The target is a bacterial Rieske domain-containing protein: MDHVKMAHVSEFQEERYKTITLLGRHIGIFRRDDGSFFAVEISCKHQGANLLAGYHGGTIVACPRHYWQYDLESGHCLNHESVPLRHYGVRREGDDILVTITPVD

The starting binder is a nanobody, numbered sequentially along its chain: ELQLVESGGGLVQAGGSLTVSCAASGFTSGIYFMGWSRQAPGKERELVAGIRKDGKLIYADTVKGRFTISRDNAKNTLYLQMNSLKPEDTAMYYCARLNEDVVTGKYKLYWGQGTQVTVSG

Folding the sequences together gives this model.
């Protein structure tokens, strides 16, 4: 299972998230309240719009095109039937944050 | 028969309070999310508040601090207490439930028929 270093914990002191592109996929890395991390795709399952356009924090994001709303941590769409946003594995090695190169779910 | 039935909507003055309820019946297991969405004429249906499987509560920024979601598991009923109501809160309020079928792993979203909340002034 391949991981790639994509972030450092110091990047999440003010901002609780970082966006990355991995193999053409847009992924968000998010810090939880307890200091743990998760990584999830951030392209809307409807038409691929950037779910974090204009995002400033919170657990729910709304797609700017047709207002599909997702719970970021679980990946589930809360107002339409949809497959969930897929997750990438996250591992810490010291202060480095590593992400799998393919989804794990 | 699987049902979500909302009640408690009505007309209320700005600054007032109202509680809406959602009684669930026929559901056995597989709940992932339960919550309230609202839709005003000409607008998209938007999530207002919800309770996740892990117990975490979710609120839209526009209602945070004014609305409180809660659940009575014994009565299988979801509540939304709405305080400091504004004309902008006027909408049809829908109860929603997202179920995960543990056998297939598929999700199904169920909606109630809605209860109207109208805030005047």
């Amino acid at each position: 299972m391949d991981h790639v270093k994509m972030a450092h914990v110091s990047e999440f002191q003010e901002e609780r998230y970082k966006t990355i592109t991995l193999l053409g996929r847009h992924i968000g890395i998010f810090r939880r309240d307890d200091g743990s991390f998760f990584a999830v795709e951030i392209s809307c399952k409807h038409q691929g719009a950037n779910l974090l356009a204009g995002y400033h924090g919170g657990t729910i994001v709304a797609c700017p095109r047709h207002y599909w709303q997702y719970d970021l941590e679980s990946g589930h769409c809360l107002n339409h039937e949809s497959v969930p946003l897929r997750h990438y594995g996250v591992r810490r090695e010291g202060d480095d944050i590593l992400v799998t190169i393919t989804p794990v779910d | 028969e699987l049902q979500l039935v909302e009640s408690g909507g009505g007309l209320v003055q700005a600054g007032g309070s109202l509680t809406v309820s959602c009684a669930a019946s026929g559901f056995t297991s597989g709940i992932y999310f339960m919550g309230w969405s609202r839709q005003a004429p000409g607008k998209e249906r938007e999530l207002v508040a919800g309770i996740r499987k892990d117990g975490k509560l979710i609120y839209a920024d526009t209602v945070k601090g004014r609305f409180t979601i809660s659940r009575d598991n014994a009565k299988n009923t979801l509540y939304l207490q709405m305080n400091s109501l504004k004309p902008e809160d006027t909408a049809m309020y829908y109860c929603a439930r997202l179920n995960e079928d543990v056998v297939t792993g598929k999700y199904k979203l169920y909606w109630g028929q809605g209860t109207q909340v109208t805030v005047s002034g």

All structures and binding outcomes described here come from computational prediction rather than measurement.

The first design, K to L at position 56 in the binder's CDR2, is predicted to be a neutral change. Lysine only grazes target T59, whereas leucine rests against it. The added nonpolar contact brings no evident benefit, and the starting sequence remains the baseline.

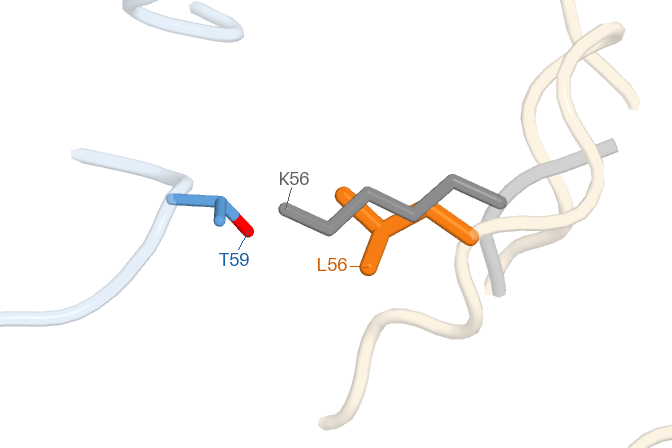
K to L at position 56 beside target T59, with the old side chain gray, the new one orange and the target blue. Each close-up shows one of several predicted models, with close polar atoms joined by dashes; the text follows the consensus of the predictions, so the two can differ.

Checked in silico, L to I at position 98 in CDR3 looks like an upgrade. Leucine contacts target H76, while isoleucine reaches S74 as well. Elsewhere, binder S37 and Y107 gain hydrogen bonds to target L78 and H76, although some packing is lost. The two side chains are isomers, so branching nearer the backbone plausibly fits this loop better. I98 joins the baseline.

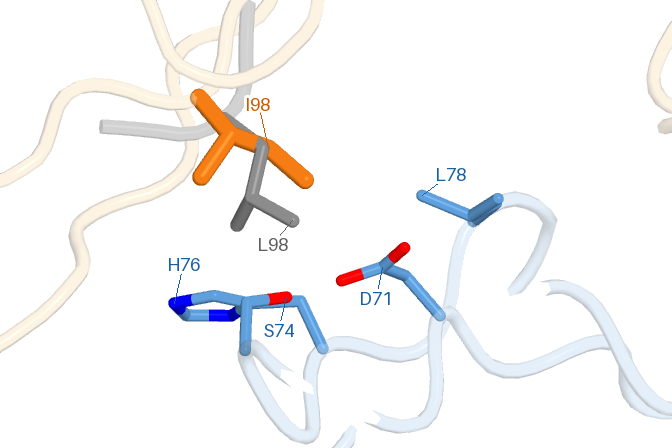
L to I at position 98 with target D71, S74, H76 and L78, the old binder overlaid on the new pose.

The predicted effect of Y to V at position 32 in CDR1 is that binding gets stronger. In the baseline, tyrosine hydrogen-bonds to target D71 and lies against E73 and S74; valine instead meets H76. The pose shifts, bringing binder E44 and E46 against target Y67 and binder L47 against target L78. A smaller side chain may let the framework settle more favorably, despite the loss of some hydrogen bonds. V32 is carried forward.

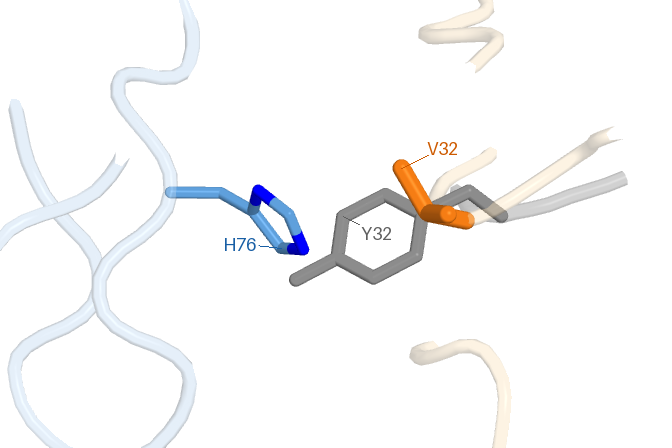
Y to V at position 32 with target H76, the old binder overlaid on the new pose.

Following V to I at position 32 and R to K at position 52 in CDR2, the target is predicted to be bound far worse than by the baseline. I32 gives up target H76 and only brushes S74. K52 keeps the salt bridge to target D71 but loses arginine's bridge and packing with E73. Both conservative mutations thus cost contacts, and their effects cannot be separated. Neither is kept.

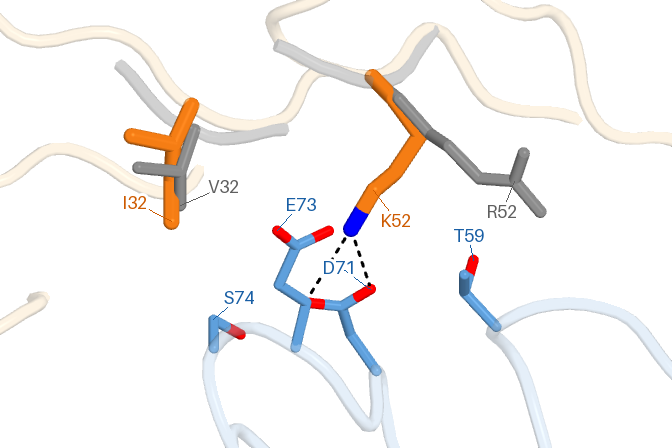
V to I at position 32 and R to K at position 52, overlaid on the new pose with target T59, D71, E73 and S74.

With Y to P at position 107 in CDR3, modelled binding deteriorates versus the baseline. Tyrosine spans target H76, V83 and P84, while proline reaches only S82. Its small ring presumably cannot cover the same surface, and Y107 stays.

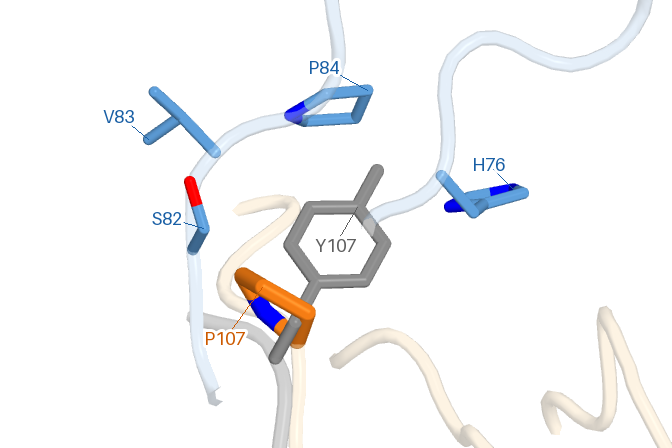
Y to P at position 107 with target H76, S82, V83 and P84.

Within CDR3, Y to L at position 107 together with L to K at position 109 is predicted to strongly disfavor binding. In the baseline, Y107 covers target H76, V83 and P84, and L109 lies along target N79, H80 and E81, with a backbone hydrogen bond to E81. The variant cannot be placed reliably on the target, so there are no new contacts to interpret, and it is set aside.

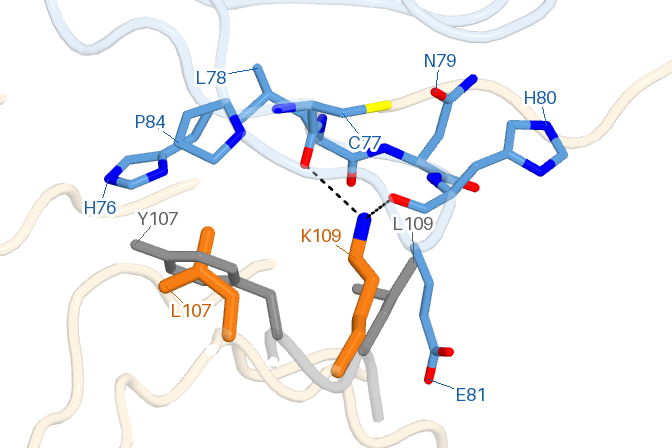
Y to L at position 107 and L to K at position 109 with target H76 through E81 and P84.

G to K at position 105 in CDR3 is probably neutral for predicted binding. Neither residue makes lasting contact with the target, which may explain why added bulk and charge are tolerated. The baseline keeps glycine.

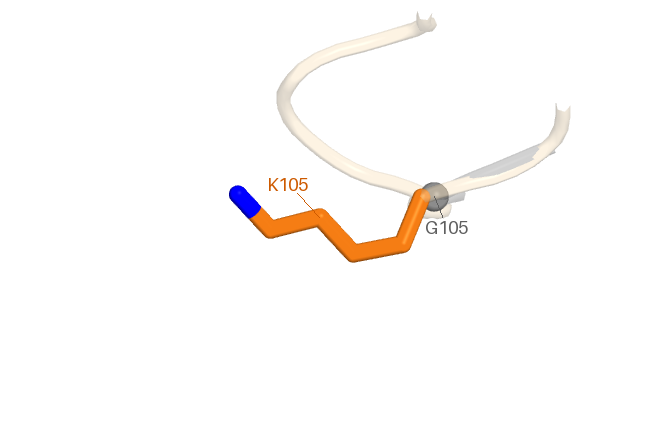
G to K at position 105, with no target residue near enough to draw.

In silico, I to R at position 58 in CDR2 looks like a downgrade. Isoleucine rests on target D71; arginine also reaches T59 and I60 and forms salt bridges with D71 and E73. These additions do not explain the decline. Binder R52 loses its packing against target E73, however, so the two arginines may compete for one acidic patch. I58 is retained.

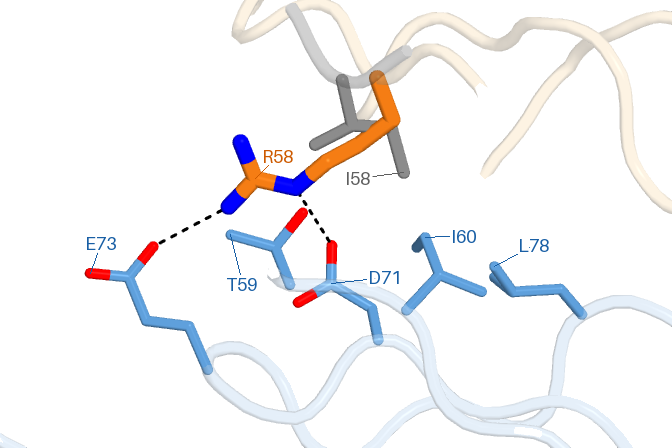
I to R at position 58 with target T59, I60, D71, E73 and L78.

The expected effect of R to L at position 52 with L to R at position 109 is much weaker binding. Leucine cannot reproduce the salt bridges of R52 to target D71 and E73, and arginine puts a charge where L109 fits against target N79 through E81. No dependable pose emerges, so either explanation remains conjecture. The baseline is unchanged.

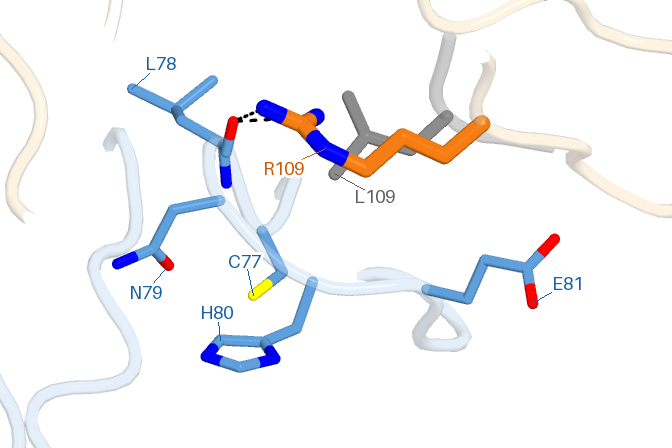
L to R at position 109 with target C77 through E81.

After F to Y at position 33 in CDR1 and E to F at position 100 in CDR3, the target is predicted to be bound better than by the baseline. Y33 leans on target L78 as phenylalanine does, and position 100 has no stable target contact before or after. Binder I98 moves its packing from target L78 to H76. The contacts offer no clear explanation, and neither mutation can be credited alone. Both enter the baseline.

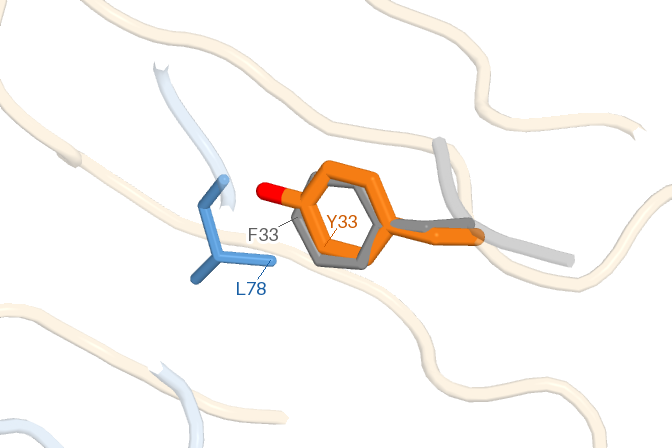
F to Y at position 33 with target L78.

With D to N at position 54 in CDR2, computed binding holds steady. Neither side chain consistently engages the target, so removing the charge appears to matter little, although binder I58 picks up a contact with target D71. D54 stays.

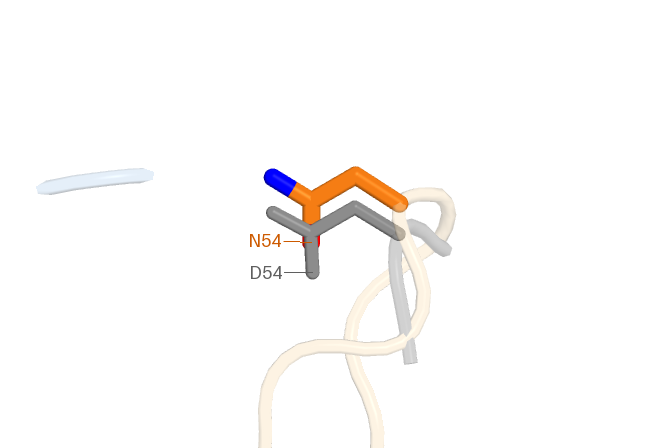
D to N at position 54, with no target residue near enough to draw.

Within the binding region, Y to W at position 107 with L to K at position 109 is expected to disfavor binding heavily. Tryptophan preserves the contacts with target H76 and P84 and adds a hydrogen bond to H76. Lysine bonds to the target backbone at C77, H80 and S82, but lacks leucine's packing against N79 and H80 and its backbone bond to E81. Every design with a charge at position 109 fares badly, suggesting that polar bonds poorly replace nonpolar packing there, though none tests this alone. The pair is dropped.

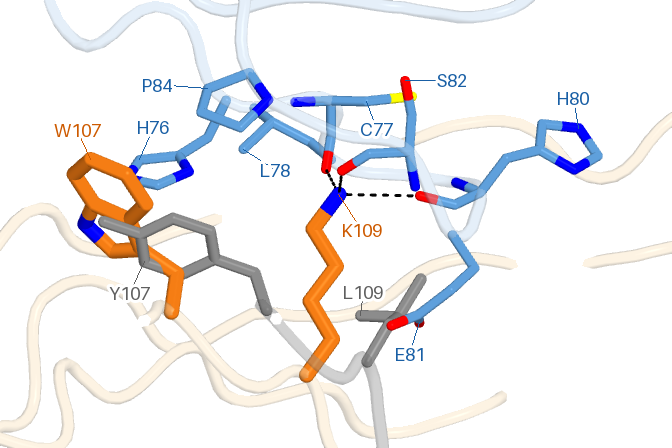
Y to W at position 107 and L to K at position 109 with target residues including H76, C77, H80, E81, S82 and P84.

I to V at position 98 probably gives a far worse binder, according to the prediction. Valine, one carbon smaller, loses the contact with target H76 and scarcely reaches C77. Binder E46 and R52 also lose their hydrogen bonds to target Y67 and T59. Taken with the leucine result, this suggests that the site needs both the length and the branching of isoleucine, which is retained.

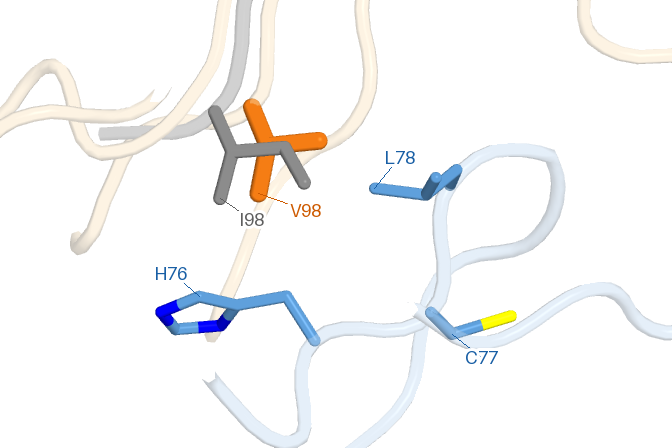
I to V at position 98 with target H76, C77 and L78.

Assessed computationally, R to H at position 52 looks like a step down. Arginine hydrogen-bonds to target T59, forms a salt bridge with D71 and lies against E73, whereas histidine only rests on T59. The pose shifts, and binder V32 loses target H76. The shorter, mostly neutral side chain seems unable to hold the acidic patch, even though binder K53 now pairs with target E73. R52 stays.

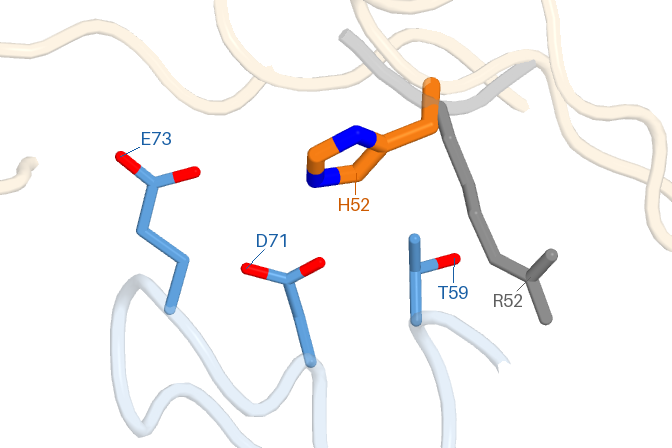
R to H at position 52 with target T59, D71 and E73, the old binder overlaid on the new pose.

The predicted effect of Y to Q at position 107 is that binding gets weaker. Glutamine hydrogen-bonds to target H76 and the C77 backbone and touches S82, but gives up tyrosine's packing against H76 and P84. Binder L109 also loses its packing with target E81. As with proline, the missing aromatic surface is a plausible cause, and the baseline keeps Y107.

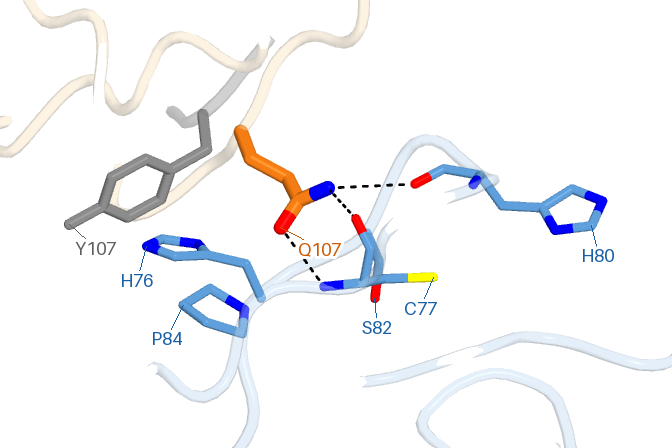
Y to Q at position 107 with target H76, C77, H80, S82 and P84.

Following R to Y at position 52, the target is predicted to be bound about as well as by the baseline. Tyrosine replaces arginine's contacts with hydrogen bonds to target D71 and S74 and packing against S74, while binder K108 gains a salt bridge to target E81. A positive charge at position 52 therefore seems dispensable if the side chain both bonds to D71 and fits against its neighbors. With no clear gain, R52 remains.

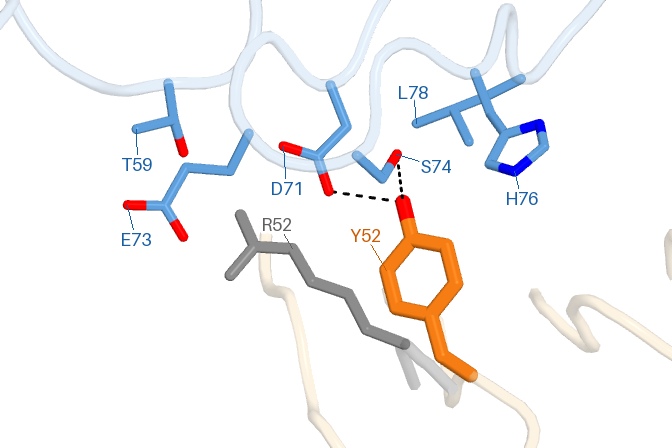
R to Y at position 52 with target T59, D71, E73, S74, H76 and L78.

With I to T at position 98 and K to S at position 108, both in CDR3, modelled binding deteriorates sharply. Threonine loses target H76 and only skims C77, while position 108 stays in marginal contact with target E81. The resemblance to valine points to the shorter residue at position 98, although a contribution from S108 cannot be excluded. Neither mutation is adopted.

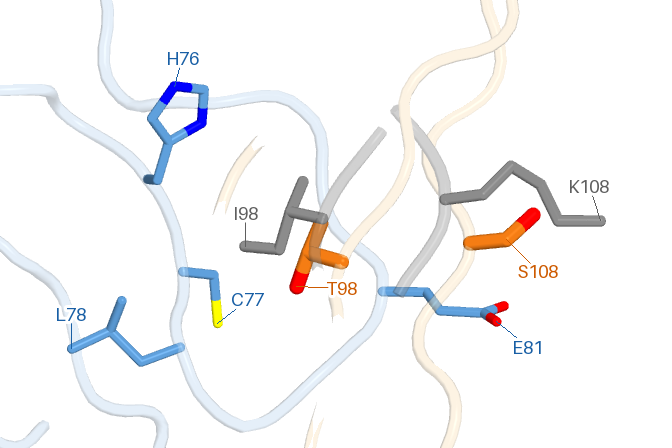
I to T at position 98 and K to S at position 108 with target H76, C77, L78 and E81.

The best design overall combines Y to V at position 32, F to Y at position 33, L to I at position 98 and E to F at position 100. It is predicted to bind far better than the starting nanobody, with a confidently modelled interface.

Its sequence is: ELQLVESGGGLVQAGGSLTVSCAASGFTSGIVYMGWSRQAPGKERELVAGIRKDGKLIYADTVKGRFTISRDNAKNTLYLQMNSLKPEDTAMYYCARINFDVVTGKYKLYWGQGTQVTVSG

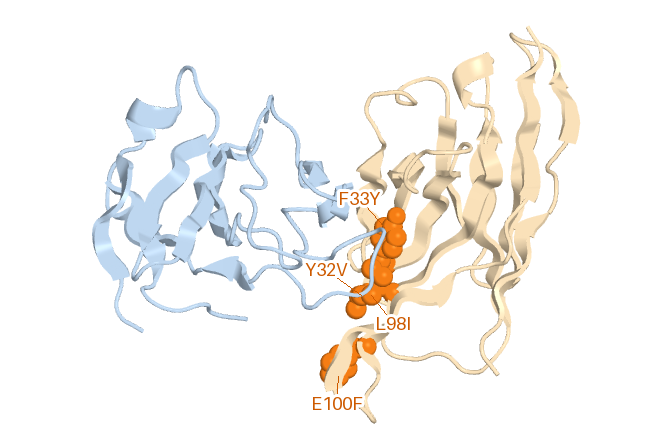
The final complex, with the target pale blue, the binder pale orange and the side chains that differ from the start as orange spheres.

The predictions favor a binder that covers the target loop from H76 to P84 with closely fitted nonpolar and aromatic side chains. Target H76 is best served by a compact valine at binder position 32, isoleucine at 98 and tyrosine at 107, which also reaches target P84. An aromatic ring at position 33 meets target L78, and leucine at 109 lies along target N79 through E81. Y33 and F100 are supported only as a pair.

Beside this loop, target D71 favors a long, polar-tipped partner at binder position 52, either arginine or tyrosine, with isoleucine preferred to arginine at 58. The framework supplies further contacts that no mutation tests: binder E44 and E46 with target Y67, binder L47 with target I60, Q69 and L78, and binder R45 and W111 with target N79. The mutations tried at binder positions 54, 56 and 105 make little difference.

The predictions argue against tyrosine at position 32, histidine at 52, a shorter side chain at 98, loss of the aromatic ring at 107 and, on the evidence of paired mutations only, a positive charge at 109. Along the target loop, they favor preserving well-fitted packing over exchanging it for additional hydrogen bonds.